The target was a bacterial 3-hydroxyacyl-[acyl-carrier-protein] dehydratase, an enzyme of fatty acid synthesis.

Target sequence: MAAKFDPIYKIGAYEIQQYQQNRYPLLFLDVVEEVIPGEYVRAKKNFTYDEWFFPAHFADEPNVPGFIQMEILAQTFIMTFLSMPEHKGKKTAFLNVDNLRFRRKLEPGDTLIIEARLKSFRRGVAQGHVEATVDGEFALSADLKIGLPDIMREFVPGEK

Starting minibinder, 71 residues: SDEDEEAFEQIRSEMIAFAKQFIKQAKKRGNKEAVKEFKKLKKQVKKIPKGDYKEMQRLVVAMLAVYAKSR

Predicted complex (target, then binder):
Amino acid sequence: MAAKFDPIYKIGAYEIQQYQQNRYPLLFLDVVEEVIPGEYVRAKKNFTYDEWFFPAHFADEPNVPGFIQMEILAQTFIMTFLSMPEHKGKKTAFLNVDNLRFRRKLEPGDTLIIEARLKSFRRGVAQGHVEATVDGEFALSADLKIGLPDIMREFVPGEK
Amino acid sequence: SDEDEEAFEQIRSEMIAFAKQFIKQAKKRGNKEAVKEFKKLKKQVKKIPKGDYKEMQRLVVAMLAVYAKSR
Repeated sequence: MAAKFDPIYKIGAYEIQQYQQNRYPLLFLDVVEEVIPGEYVRAKKNFTYDEWFFPAHFADEPNVPGFIQMEILAQTFIMTFLSMPEHKGKKTAFLNVDNLRFRRKLEPGDTLIIEARLKSFRRGVAQGHVEATVDGEFALSADLKIGLPDIMREFVPGEK
Repeated sequence: SDEDEEAFEQIRSEMIAFAKQFIKQAKKRGNKEAVKEFKKLKKQVKKIPKGDYKEMQRLVVAMLAVYAKSR
């Protein structure tokens, strides 16, 4: 696939907020290492011992809850289309997940590398695949469907 | 598939467990409003239709927002 936009490298944690509306403490990504707008994102999340969810999940066996992992995948995926200049900073709506798979626990000290690929973006609906690894070992994946509500409204039957 | 259902129910269970923990912490701090909010969210999580990831994600965000506000 030929890229329509030049790649962007090393979007830092504060700068991610220019692209998406997620905010601390609910913005989990530490850095977007590479994005090819409309195609691909590679991002990183480092898990540290003092993450707020480890004491609750669990004090004697700290590991990252699946709902945090799912959110990390979503935050990475939306960068595939929010990196496009015409969509930068737009509000997104979570639509669906398919084939969500967890294959290993994520623990304090782990660095998660997340790769997202945009497969289609039509009528305000983005669909794609996201995978994540720790030290090159497969950790989790999902197929995601996320929309841009303002664009989706233009295609809803009976609304103008 | 069975794996899709397992992943969904794993997340539901985790959210219920976190809501219970947050209720306990909020009670310990005397934060009656946070107790009410987490109890309401816990009930809503239990009622999410199987496989409804749209509603599940909405409630994930809502629960995290109440947590952040109540810290």

The site ran from target Pro25, Leu26 and Trp52, across a helix bearing Phe67, Met70 and Glu71, to a strand and loop spanning Phe94 to Arg103. The binder covered it with helices 1 and 3. Each trial mutated the reference, meaning the best design so far. All structures and outcomes here were computed, and none was checked by experiment.

## Trial 1

Together, p.Asp4Glu, p.Glu14Asp, p.Met15Val and p.Ala68Ile were predicted to be strongly deleterious. Binder Glu14 had hydrogen-bonded to the backbone of target Gly66 and Phe67; the shorter aspartate lost the Phe67 bond and found target His57. The pose shifted, binder Val15 left target Phe67, and the salt bridges to target Arg101 broke.

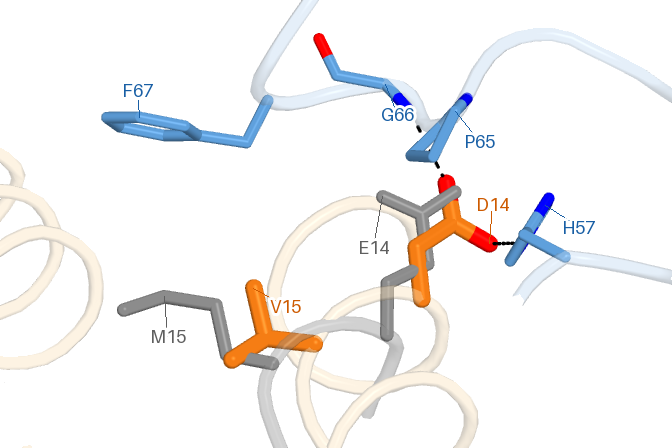
Binder p.Glu14Asp and p.Met15Val (old side chains gray, new orange) beside target His57, Pro65, Gly66 and Phe67 (blue). Throughout, dashed lines are the polar contacts of just the one model drawn; the discussion ignores those that don't recur across predictions.

## Trial 2

The single mutation p.Gln21Phe was expected to help, and it entered the reference. The glutamine in helix 1 had touched only target Ala56, whereas the ring also covered Pro55, probably burying more nonpolar surface. Nearby, binder Ala17 and Phe22 picked up target Phe58 and Ala56, respectively.

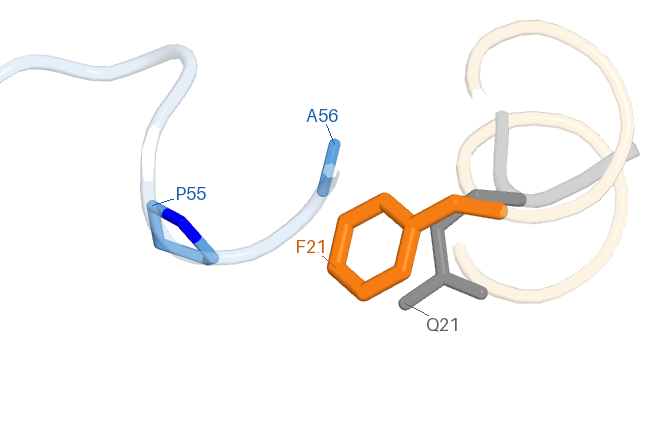
Binder p.Gln21Phe beside target Pro55 and Ala56.

## Trial 3

Combining p.Ala7Tyr, p.Met15Ile, p.Val60Ile and p.Tyr67Asn was predicted to be very harmful. No reliable pose emerged to explain why. Binder Ala7 had sat against target Leu100 and Phe102, where tyrosine may not have fitted.

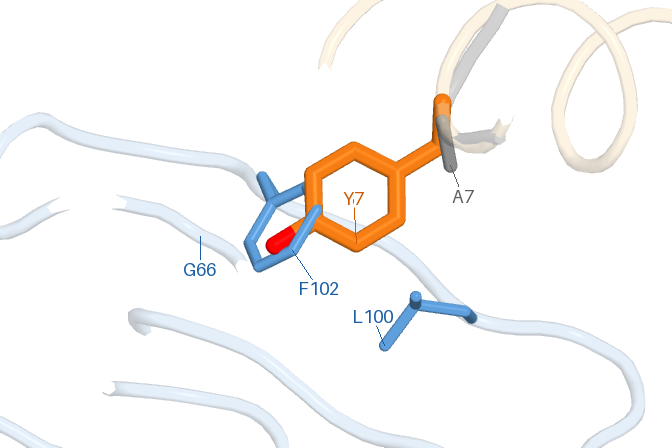
Binder p.Ala7Tyr, overlaid on the reference pose, with target Gly66, Leu100 and Phe102.

## Trial 4

On its own, p.Asp4Asn was predicted to be neutral and was not kept. The amide gave up the salt bridge to target Arg101, but retained the hydrogen bond to the Asn99 backbone and added one to Leu100, perhaps an even trade.

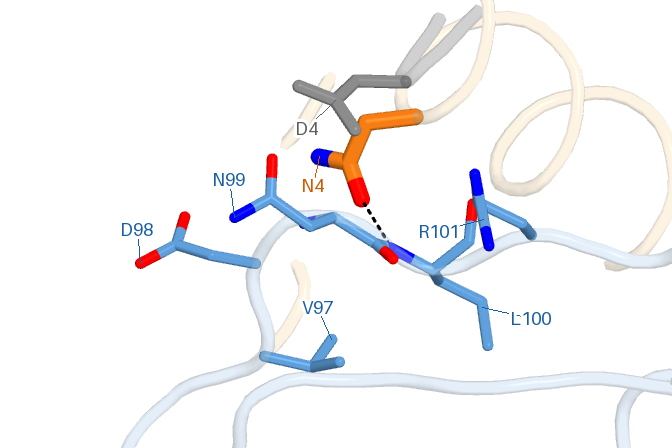
Binder p.Asp4Asn beside target Asp98, Asn99, Leu100 and Arg101.

## Trial 5

The set p.Glu3Asp, p.Glu14Leu and p.Tyr67Gln was expected to hurt badly, and the binder's placement became uncertain. One plausible cause was that leucine could not replace the hydrogen bonds from binder Glu14 to the target backbone.

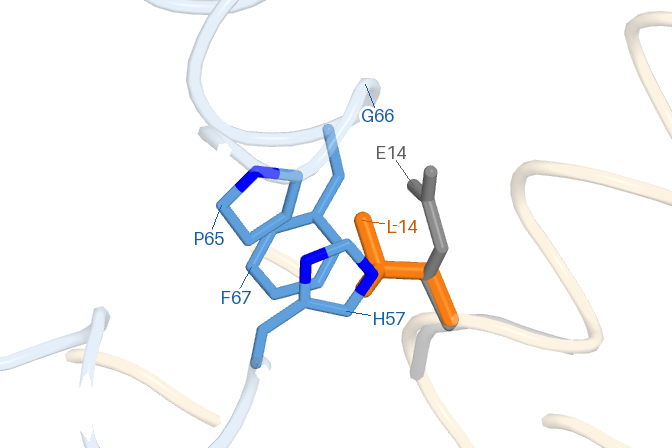
Binder p.Glu14Leu, overlaid on the reference pose, with target Pro65, Gly66 and Phe67.

## Trial 6

A strongly deleterious effect was predicted for p.Asp4Phe, p.Tyr53Phe, p.Leu64His and p.Tyr67Phe. Every new ring found extra packing, yet binder positions 3 and 4 both lost their salt bridges to target Arg101. Binder His64 also brought polarity against target Leu26, Trp52 and Phe67, possibly a further cost.

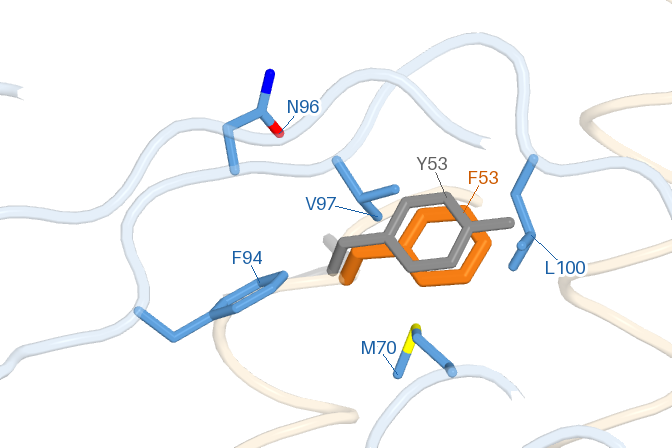
Binder p.Tyr53Phe among target Met70, Phe94, Val97 and Leu100.

## Trial 7

Introducing p.Gln10His, p.Ile11Trp, p.Tyr67Leu and p.Ala68Ile was predicted to be very harmful. Binder Ile11 had nestled among target Gly66, Phe67, Met70 and Phe102. Tryptophan may have overfilled that space, though there was no trustworthy pose to confirm it.

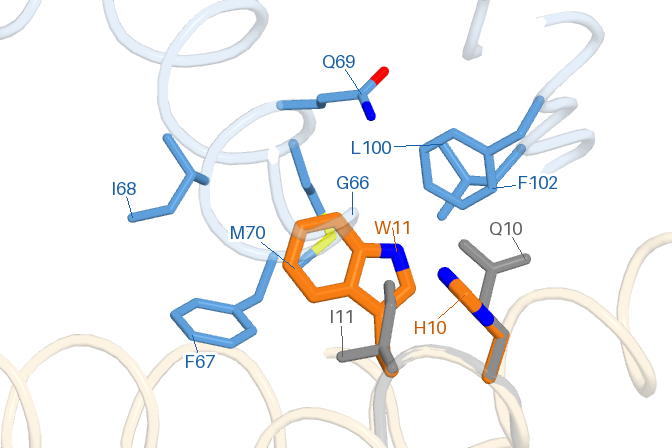
Binder p.Ile11Trp and p.Gln10His, overlaid on the reference pose, with target Gly66, Phe67, Met70 and Phe102.

## Trial 8

The mutations p.Ala7Ile, p.Gln10His and p.Val60Leu were expected to hurt severely. The binder moved, and its positions 7 and 10 came away from target Phe102, while binder Leu60 still met target Phe67. Extra bulk at position 7 may have displaced helix 1.

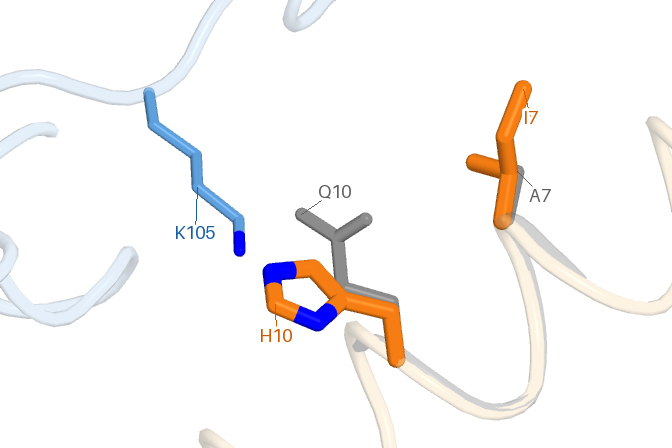
Binder p.Ala7Ile and p.Gln10His with target Lys105, the old binder overlaid on the new pose.

## Trial 9

Taken together, p.Phe21His, p.Val60Asp and p.Arg71Ala were predicted to be deleterious. Binder positions 21 and 71 lost target Pro55 and Pro25, respectively. Binder Asp60 put a carboxylate against target Phe67 and near Glu71, likely incurring both desolvation and repulsion.

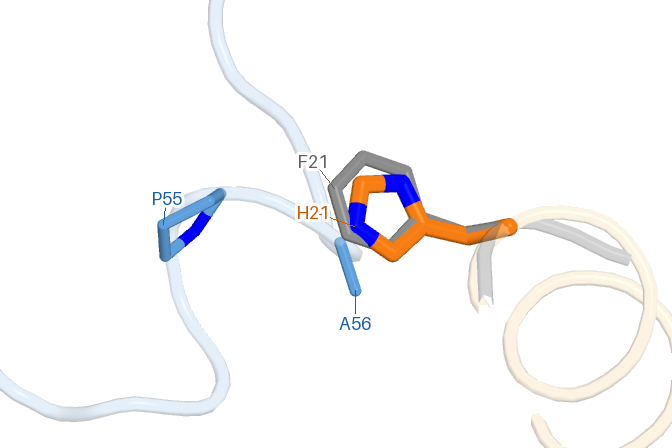
Binder p.Phe21His beside target Pro55 and Ala56.

## Trial 10

For p.Phe21Met, p.Glu33Lys, p.Tyr53Phe and p.Gln57Arg, the predicted effect was very harmful. Binder Arg57 formed a salt bridge with target Glu71, but binder Met21 missed target Pro55, and the neighboring contacts gained in trial 2 disappeared. Binder Phe53 also lost target Met70; binder position 33 stayed off the interface.

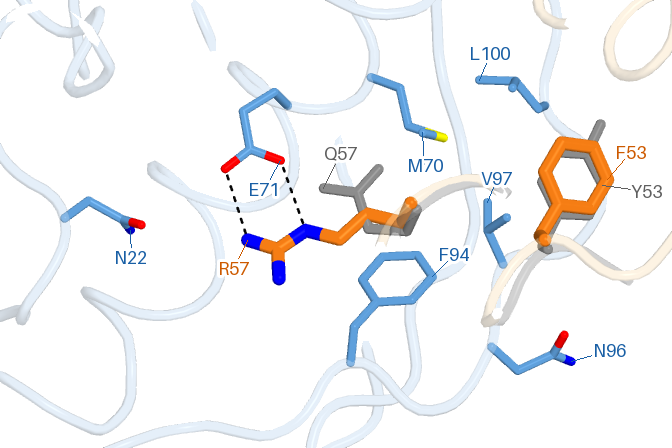
Binder p.Tyr53Phe and p.Gln57Arg with target Met70, Glu71, Phe94 and Val97.

## Trial 11

The combination of p.Asp4Leu, p.Gln10Ser, p.Phe18Arg and p.Ala65Gln was predicted to be highly deleterious. The complex could not be modelled with confidence. Binder Phe18 had rested on target Trp52, Ala56 and Phe67, a nonpolar patch probably ill suited to arginine.

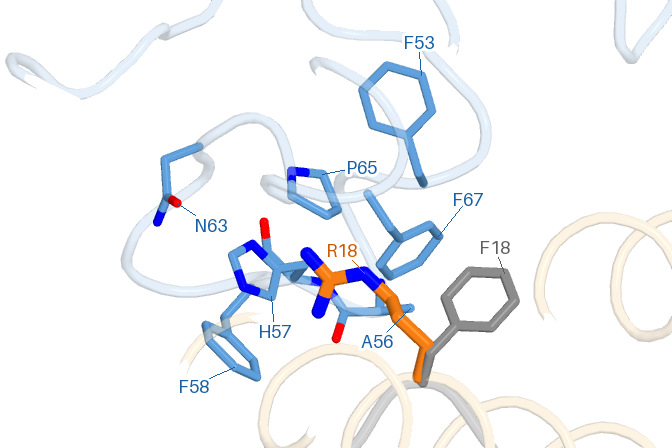
Binder p.Phe18Arg, overlaid on the reference pose, with target Phe53, Ala56, His57 and Phe67.

## Trial 12

Jointly, p.Asp4Tyr, p.Ile11Tyr, p.Phe21Ile and p.Tyr67Ala were expected to hurt greatly. Without a dependable pose, the reasons remained conjecture: binder Tyr11 may have crowded target Gly66, and binder Ala67 had no ring to offer target Trp52.

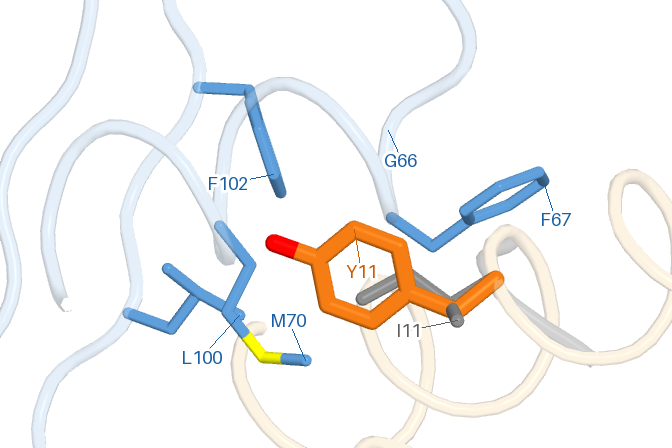
Binder p.Ile11Tyr with target Gly66, Phe67, Met70 and Phe102.

## Trial 13

A very harmful result was predicted for p.Glu3Gly, p.Ala7Lys, p.Ala17Gly and p.Val60Ala. Removing binder Glu3 erased its salt bridges to target Arg101 and Arg103, while binder positions 7 and 17 lost target Leu100 and Phe58, respectively. The glycines may also have loosened helix 1.

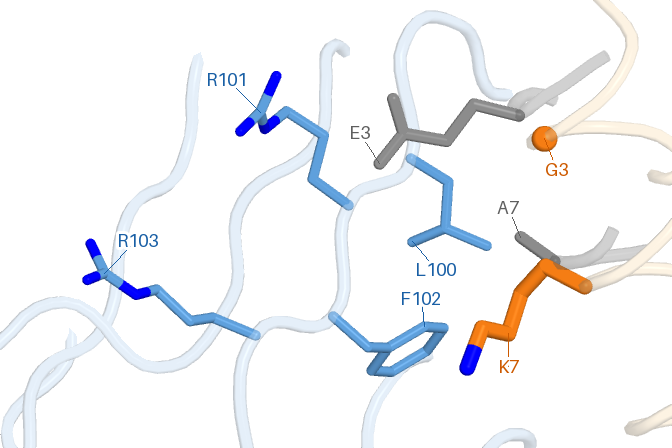
Binder p.Ala7Lys and p.Glu3Gly beside target Leu100, Arg101, Phe102 and Arg103.

## Trial 14

The mutations p.Asp4Met, p.Val60Ile and p.Tyr67Arg were expected to hurt. Binder Ile60 and Arg67 still touched target Phe67 and Trp52, respectively. Binder Met4, however, lost the polar links to both target Asn99 and Arg101, which may have mattered, since the tolerated asparagine had preserved backbone bonding.

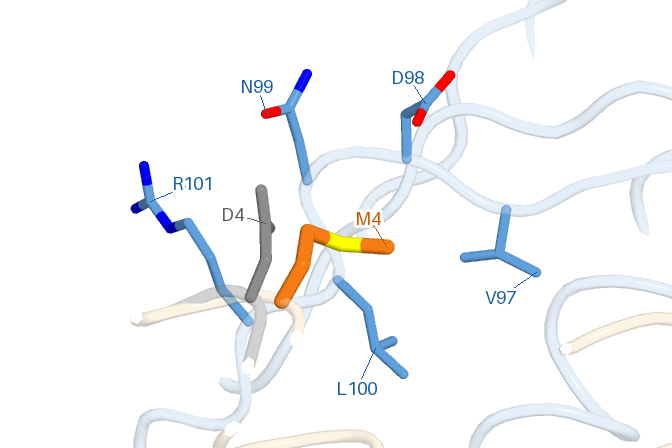
Binder p.Asp4Met beside target Asp98, Asn99 and Arg101.

## Trial 15

Combining p.Met15Val, p.Gln57His and p.Tyr67Trp was predicted to be beneficial, and all three joined the reference. The larger ring of binder Trp67 spanned target Pro25 as well as Trp52, a plausible but unisolated source of the gain. Binder His57 kept the hydrogen bond to target Glu71, and binder Val15, unlike in trial 1, stayed on target Phe67.

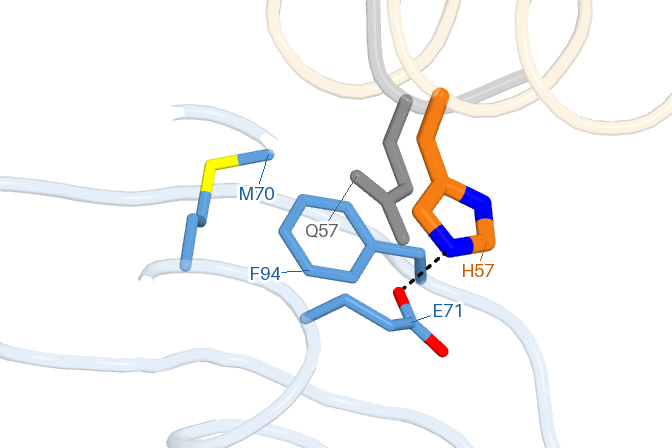
Binder p.Gln57His beside target Met70, Glu71 and Phe94.

## Trial 16

The set p.Gln10Thr, p.Val15Tyr and p.Lys54Val was predicted to be harmful. Binder Val54 settled against target Leu95, but binder Thr10 lost target Phe102 and binder Tyr15 only grazed target Phe67. Packing gained elsewhere apparently did not compensate.

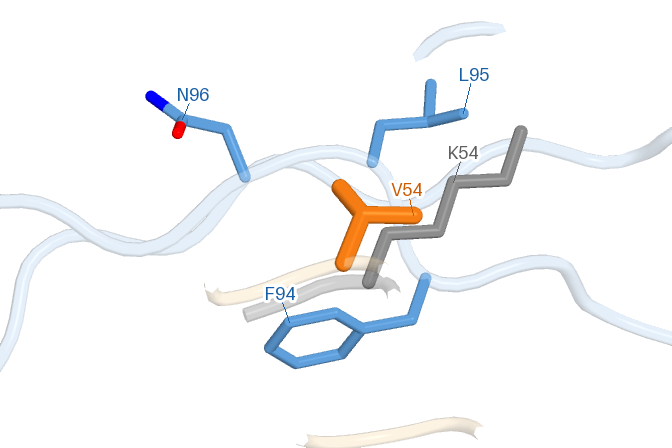
Binder p.Lys54Val beside target Phe94, Leu95 and Asn96.

## Trial 17

In helix 3, p.Tyr53Phe, p.Val60Ile, p.Val61Ile and p.Lys69Arg were expected to help, and all were kept. Binder Phe53 held target Met70, Val97 and Leu100 without a hydroxyl, perhaps suiting that nonpolar patch. Binder Ile60 remained on target Phe67, now joined by binder Leu64. Binder Ile61 lost target Leu26 and binder Arg69 had no lasting partner, so the contacts explained the gain only partly.

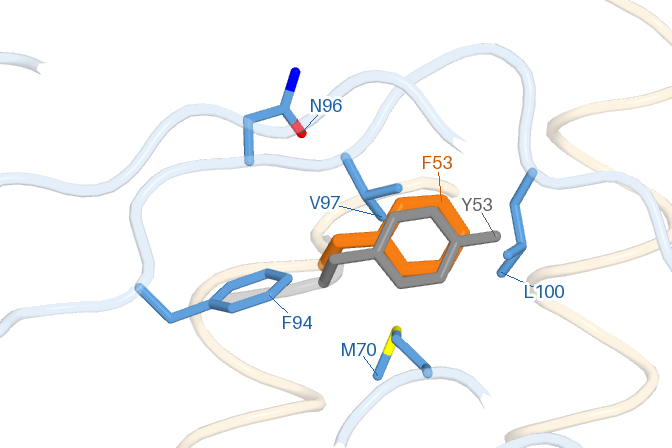
Binder p.Tyr53Phe among target Met70, Phe94, Val97 and Leu100.

## What the predictions favored

The best design came from trial 17, retained the mutations of trials 2 and 15, and was predicted to be far better than the start, with a confidently modelled interface.

Final sequence: SDEDEEAFEQIRSEVIAFAKFFIKQAKKRGNKEAVKEFKKLKKQVKKIPKGDFKEMHRLIIAMLAVWARSR

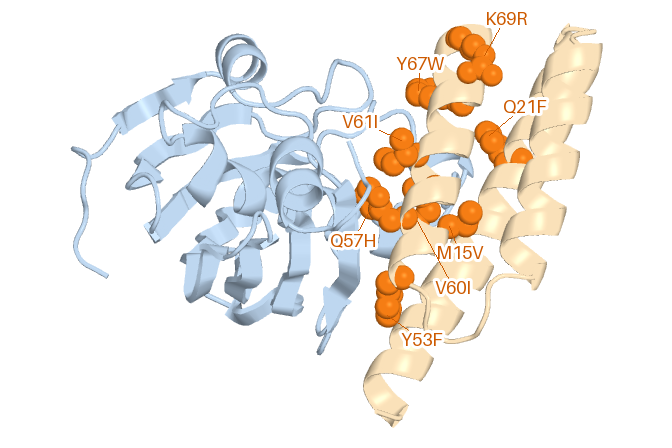
The final complex, with the target pale blue, the binder pale orange and side chains changed from the start as orange spheres.

The predictions favored a hydrophobic collar around target Phe67, made of aliphatic side chains at binder positions 11, 15, 60 and 64 and phenylalanine at 18. Aromatic rings extended it: binder Phe21 on target Pro55 and Ala56, binder Phe53 on target Met70, Val97 and Leu100, and binder Trp67 on target Pro25 and Trp52. Only the benefit of Phe21 was isolated.

The favored polar anchors were binder Glu14 for the backbone of target Gly66 and Phe67, binder Glu3 for target Arg101, aspartate or asparagine at binder position 4 for the target Asn99 backbone, and histidine or glutamine at binder position 57 for target Glu71.

Designs were predicted to fare worse with bulk at binder position 7, aromatics at 11, charge at 18 or 60, glycines in helix 1, no ring at 67, or any tested replacement of Gln10, Glu14 or Phe21. Those changes always came with others, so each warning remained an inference.